# Side-chain swaps in a minibinder against a Catenulispora XRE-family regulator

The target was an XRE-family transcriptional regulator from Catenulispora.

Target sequence: MLEIDDAAKRAFEQVIGKLRSVRRSARISQAALSHHIGVLGKTISEWENLRLDPTLVNLTRWSDALGWCLVVIGPDGKVLLPEPLWLLPGETRDSFGLRRLAGPLKSRRQDLPSSQKGLGRLVGVSGSSISYWELVRIPPRSIAQFVWAQKLGCSIALWPNELSGTGPYSRYGPVPRIESGG

Starting binder sequence: HMSLDELYREIIRRFRRFRRLARRGGSPDPSEARRIIRQAQRYARRALYSMLSMGPGERARALRRIEELGPIYQFLASWLQRYRRRRRRRRSSR

Backbone model:
């Protein structure tokens, strides 16, 4: 079972709260956002009210649609970038959105004396699950992504696409940014 | 320690040489392809981390260069995939 602590739970809820705040500030209706990212009309309300957790794929779509992307923040407070910063041959945009998170965490684990099995024990999943997450074969649950980062001394946060420019983070993201007021 | 401009120019020079050898039926070194990819990643990482301290014109140039490195990356990554397949076929064709 996942080893969810208060810090991972708080970070997850902070991301959800920030996404709600950004949507409201941009005067984007929940209906317009749900249509843009391809979910049912009431789904945004259920996510924002913490009645239902989004899938990780949908969390990345939600973020990018609002002009923010989920990133890994290292223990020194710096954004950890995926490598490469461009789509791999044959990579889908959804897979790139997942690799933006999984790639830095894989590299972080490899730089530590930490096995996939050992990390799995800390996270509360099998070493096979860690392997599948790192390969972007099976996405973790959205909350598990936060636990995974935290057990490596990292965190998940939102990074504005405007500050990253129109580079790989915004160009290759799962969905284009929705227009304000829409 | 190279400037961003110097690093970008070196990436382009090395890529053009690599591509010329590949087109002429030569045997470019797969290690060179990997080196160019690493340089491109270093350029993009440095540029993105410096973006807040750039003026608008400098920022626009850096973003264009990161975009231009995408096709270079795709060419080299695809070439390396084909190189690995050719080596597997030679080993298994006995």

All structures and changes in binding were predicted computationally, and none was measured.

## Q74Y/A77M

In binder helix 3, Gln74 hydrogen-bonded to the backbone of target Leu87, and Ala77 rested against target Pro89. Swapping both made for a worse predicted binder than the starting design, which remained the incumbent. Tyr74 and Met77 both met Pro89, but the hydrogen bond was gone, and two bulky groups may have crowded one proline.

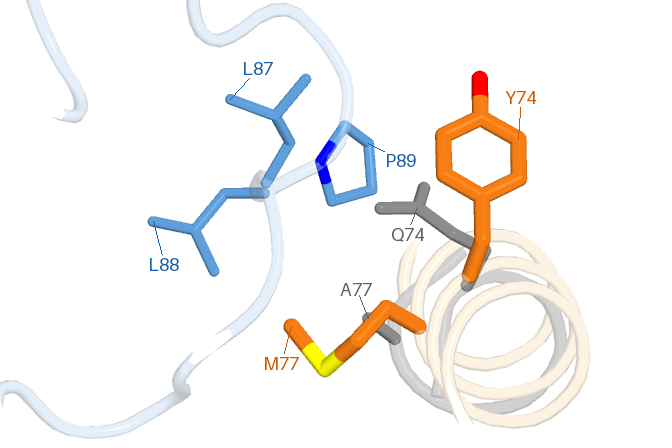
Q74Y/A77M near target Leu87 and Pro89, with old side chains gray, new ones orange and target residues blue. Throughout, dashed lines are the polar contacts of just the one model drawn; the text counts only contacts that most of the models share.

## A44Q/L52K

In binder helix 2, Ala44 lay against target Leu85 and Trp86, while Leu52 had no lasting partner. The variant was predicted to stick far less tightly. It could not be placed reliably on the target, possibly because glutamine overfilled the alanine's space.

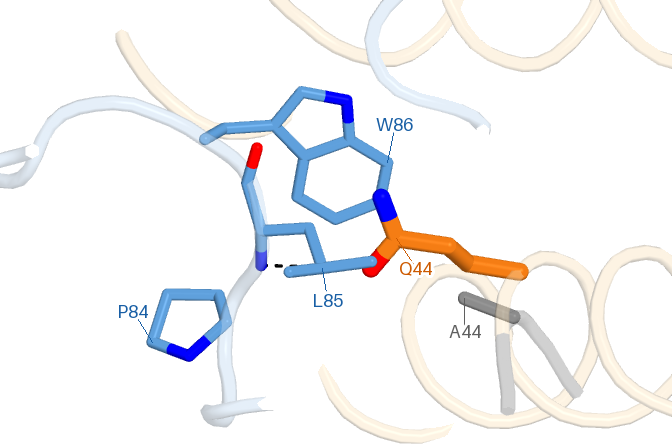
A44Q beside target Pro84, Leu85 and Trp86.

## L69M/Y73F

Binder Leu69 and Tyr73, in helix 3, both touched target Trp86, and the tyrosine also reached target Pro84 and Leu88. Once they were swapped, the modelled interaction was strengthened, and this variant became the incumbent. Met69 and Phe73 kept those contacts, Phe73 added target Leu87, and binder Gln41 gained a hydrogen bond to the backbone of target Pro82. A flexible methionine and a ring without a hydroxyl may have fitted this nonpolar loop more closely.

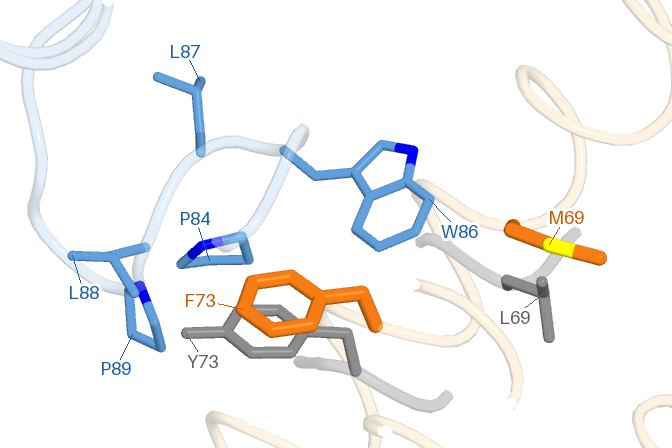
L69M/Y73F with target Pro84, Trp86, Leu87 and Leu88.

## Q41Y/Y49V/F73E

Binder helix 2 hydrogen-bonded to the target backbone, through Gln41 to Pro82 and Leu85 and through Tyr49 to Val79, while binder Phe73 covered the patch around target Trp86. Predicted engagement fell far below the incumbent's. No dependable arrangement emerged; lost hydrogen bonds and a charge facing nonpolar residues were both plausible causes.

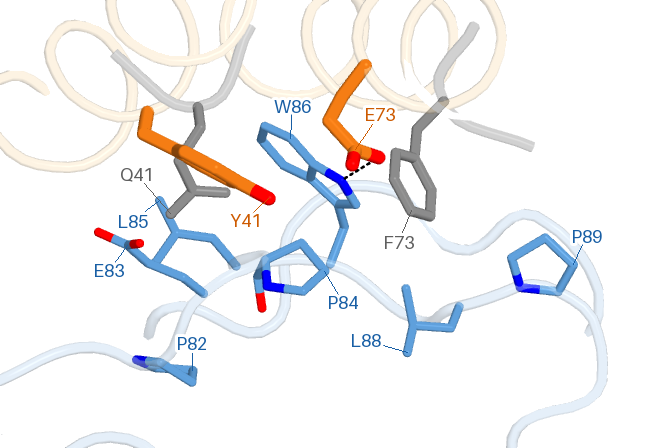
Q41Y/F73E around target Pro82, Pro84, Leu85 and Trp86.

## Q41E/Y49N/L52R

This variant replaced the binder's backbone-contacting Gln41 and Tyr49, along with its unengaged Leu52. Computed affinity went down. Asn49 still bonded to target Val79 and Arg52 found no stable partner, while Glu41 touched target Leu85 and Trp86 without the former hydrogen bonds. Unlike glutamine, glutamate cannot donate to a backbone carbonyl, which probably contributed.

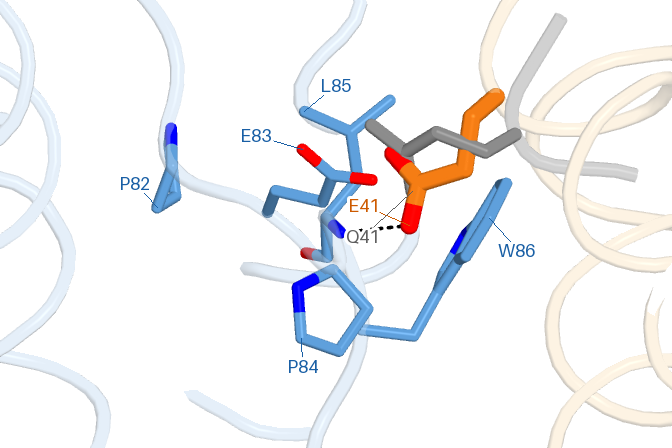
Q41E beside target Pro82 through Trp86.

## A40F/M69Q

Binder Ala40, in helix 2, and Met69, in helix 3, both lay against target Trp86. The prediction for this pair was a large impairment. Both new side chains still reached Trp86, but binder Ala44 no longer did. Phenylalanine may have wedged the surfaces apart, and polar glutamine may have suited the indole ring poorly.

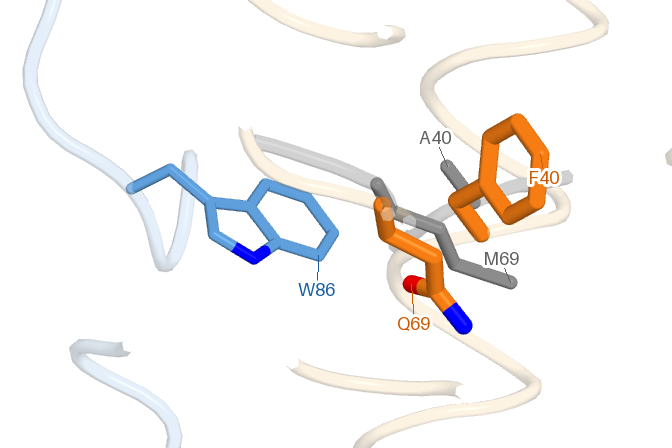
A40F/M69Q around target Trp86.

## R45H/F73Y

Binder Arg45, in helix 2, touched target Leu81 and formed a salt bridge with target Glu83; binder Phe73 met target Pro84 and Trp86 through Leu88. These swaps made for a poorer binder in the model. His45 kept Leu81 but lost the salt bridge, as might be expected of a shorter, mostly neutral residue, and Tyr73 lost Leu87. Either loss could have mattered.

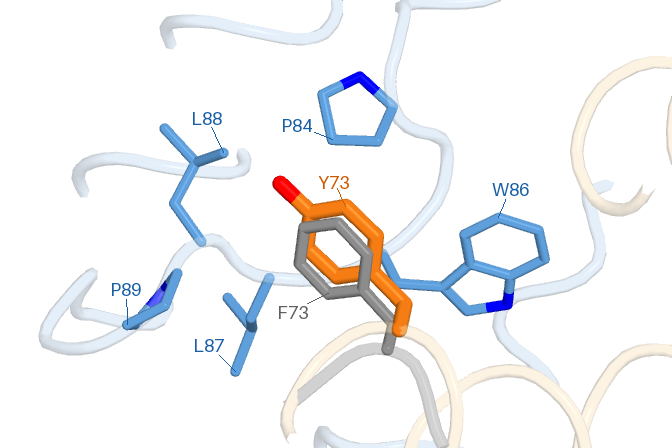
F73Y with target Pro84, Trp86, Leu87 and Leu88.

## Q41W/A44F/E67N

On the binder, Gln41 held the target backbone, Ala44 touched target Trp86, and Glu67, in helix 3, formed a salt bridge with target Arg171. With all three swapped, the binder was expected to hold much more loosely. Its placement was uncertain, perhaps because two large aromatics could not fit so near the loop.

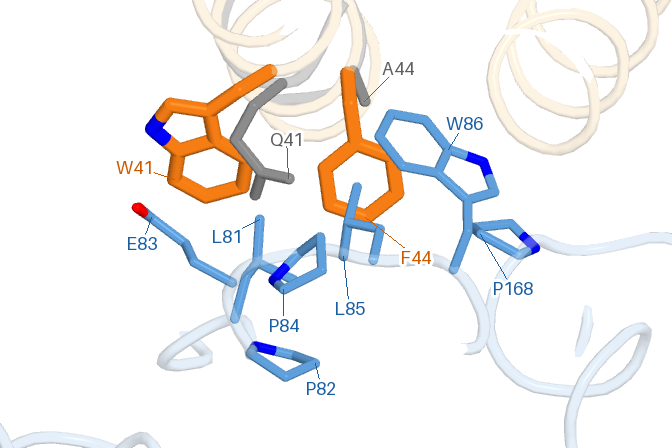
Q41W/A44F, overlaid on the incumbent's pose, near target Pro84, Leu85 and Trp86.

## A40M/Q41E/A77G

Binder Ala40 and Ala77, which touched target Trp86 and Pro89 respectively, were swapped together with the hydrogen-bonding Gln41. The predicted interaction was undermined. Met40 and Glu41 both met Trp86, but the backbone bonds disappeared and Gly77 only grazed Pro89. Glycine may also have loosened the helix.

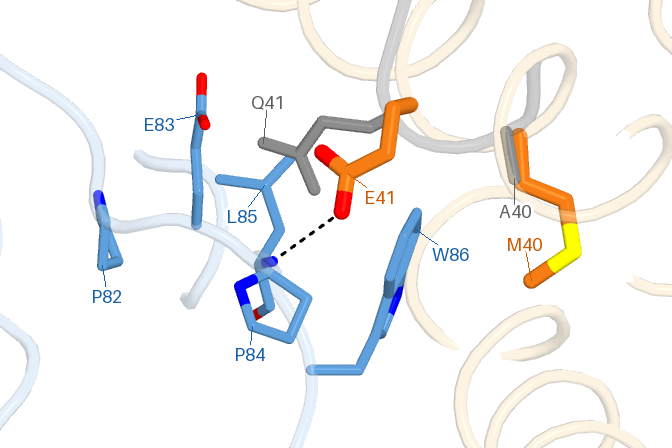
A40M/Q41E beside target Pro82 through Trp86.

## P71R/Q81I

In binder helix 3, Pro71 only brushed target Tyr172, as Gln81 did target Pro89. Computed engagement improved, and the variant became the incumbent. Ile81 settled against Pro89, whereas Arg71 made no persistent contact and binder Phe73 lost target Leu87. The gain could have reflected the new nonpolar packing, removal of a helix-disrupting proline, or both.

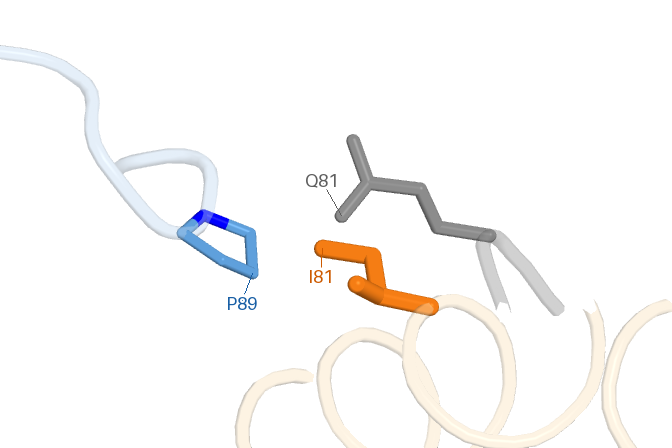
Q81I beside target Pro89.

## R82E/R87E

Binder Arg82 and Arg87, further along helix 3, had no regular contact with the target. Predicted affinity stayed about level, and the incumbent was retained. The glutamates were equally unengaged, which probably explained why reversing the charges mattered so little.

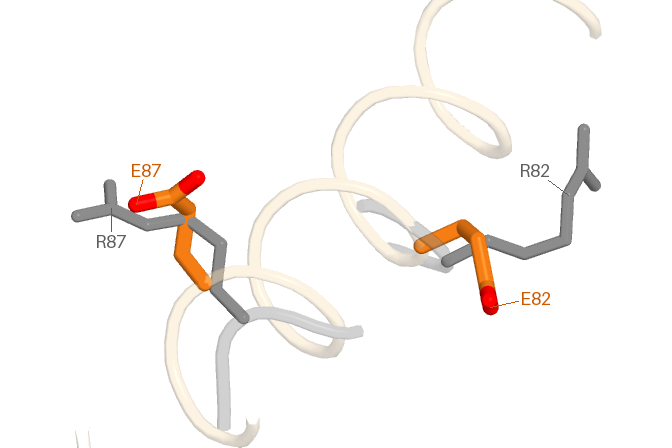
R82E/R87E, with no target residue near enough to draw.

## M51L/I72Q/Q74Y

In binder helix 2, Met51 skimmed target Leu163; in helix 3, Ile72 lacked a consistent partner and Gln74 bonded to the backbone of target Leu87. The swaps were a predicted improvement and were carried forward. Leu51 packed against Leu163, Tyr74 met target Pro89, and Gln72 remained free, while the backbone of binder Ile66 gained a hydrogen bond to target Trp86. Added nonpolar contact may have outweighed the lost Leu87 bond. Q74Y had fared worse alongside A77M, so its value may have depended on neighbours such as a small Ala77.

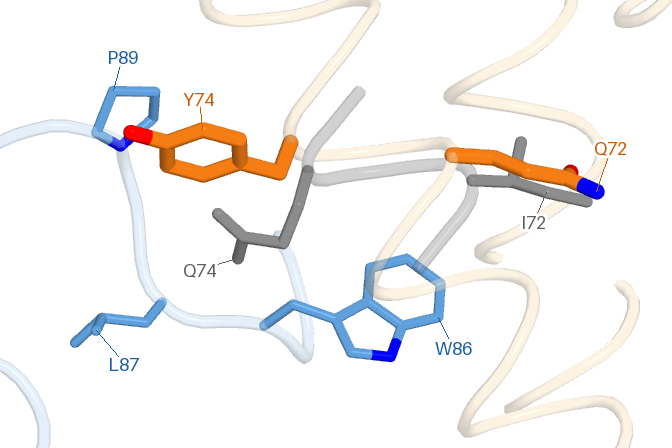
I72Q/Q74Y near target Trp86, Leu87 and Pro89.

## M69L/F73Y

This variant restored the starting residues at binder Met69 and Phe73, both in contact with target Trp86. The reversal made for a far worse predicted binder. Leu69 and Tyr73 touched the same target residues as before, so the contacts did not explain the drop. The result supported the Met69 and Phe73 pair without separating their contributions.

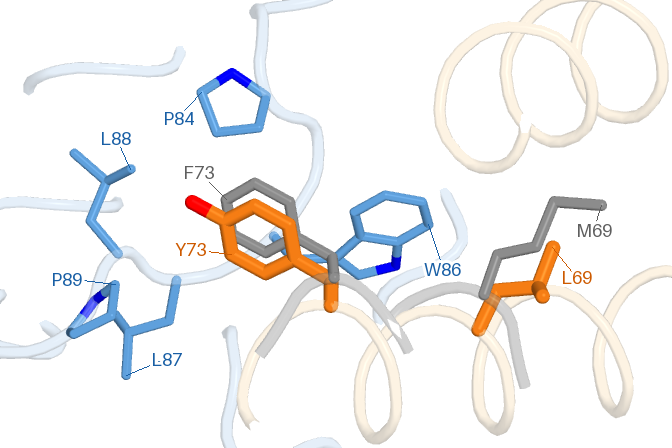
M69L/F73Y with target Pro84, Trp86 and Leu88.

## Q41E/Q72R/F73Y

Binder Gln41 held the target backbone beside Glu83, Gln72 was unengaged, and Phe73 covered target Pro84, Trp86 and Leu88. The variant was modelled as sticking far less tightly. Glu41 kept the bond to target Leu85, lost that to target Pro82, and brought its negative charge close to Glu83, suggesting repulsion. Tyr73 also lost Leu88, and binder Ile66 lost its bond to Trp86.

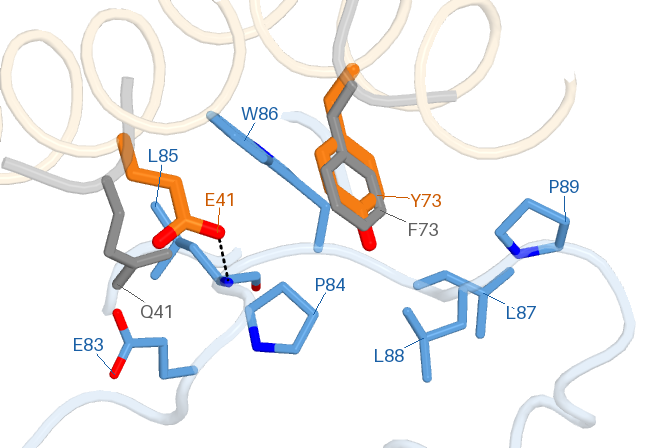
Q41E/F73Y near target Glu83, Pro84, Trp86 and Leu88.

## A40D/Q41K/R45Q

In binder helix 2, Ala40 touched target Trp86, Gln41 held the loop backbone, and Arg45 paired with target Glu83. Once these were swapped, the predicted interaction was severely weakened. No trustworthy complex was obtained, although a charge beside the tryptophan and removal of the salt-bridging arginine were likely liabilities.

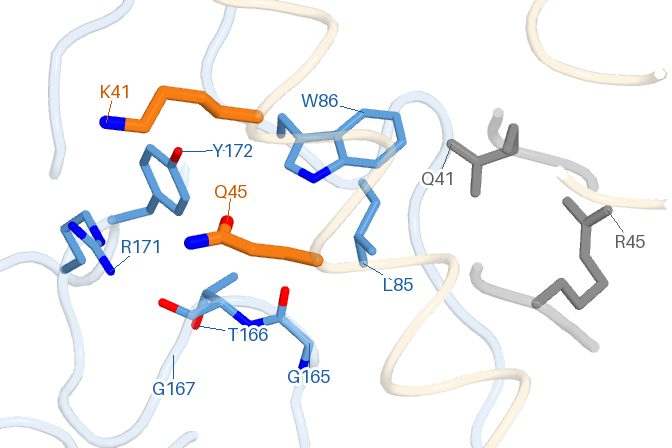
Q41K/R45Q, overlaid on the incumbent's pose, with target Leu85, Trp86 and Arg171.

## M51L/L69M/P71R/I72Q/Y73F/Q74Y/Q81I

The best design overall combined L69M/Y73F, P71R/Q81I and M51L/I72Q/Q74Y. It was predicted to bind far better than the starting design, with a confidently modelled interface.

Final binder sequence: HMSLDELYREIIRRFRRFRRLARRGGSPDPSEARRIIRQAQRYARRALYSLLSMGPGERARALRRIEEMGRQFYFLASWLIRYRRRRRRRRSSR

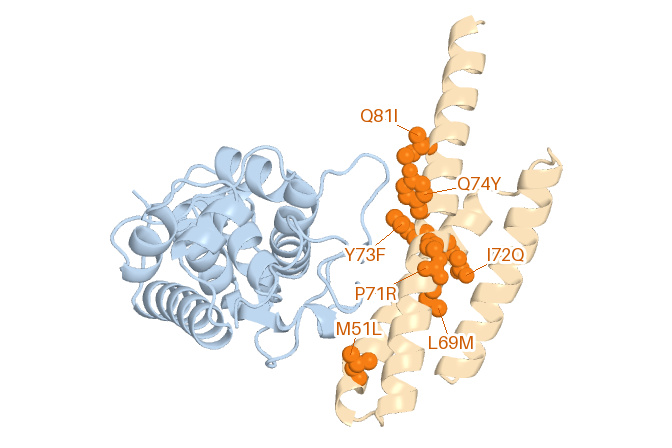
The final complex, with the target pale blue, the binder pale orange and side chains that differ from the start as orange spheres.

The predictions favored close, largely nonpolar packing along the target loop from Leu81 to Pro89, although swaps were always grouped and individual roles remained inferences. Around target Trp86, they favored small residues at binder positions 40 and 44, methionine at 69 and phenylalanine at 73. Target Pro89 was best served by binder Tyr74 and Ile81 with a small Ala77, while binder Leu48 and Leu51 covered target Leu81 and Leu163 respectively. The preferred polar anchors on the binder were a neutral amide at 41, for the loop backbone, and arginine at 45, for target Glu83.

The predictions disfavored variants that put bulk at binder positions 40 or 44, a charged or aromatic residue at 41, a neutral one at 45, a polar one at 69, or a hydroxyl or charge at 73.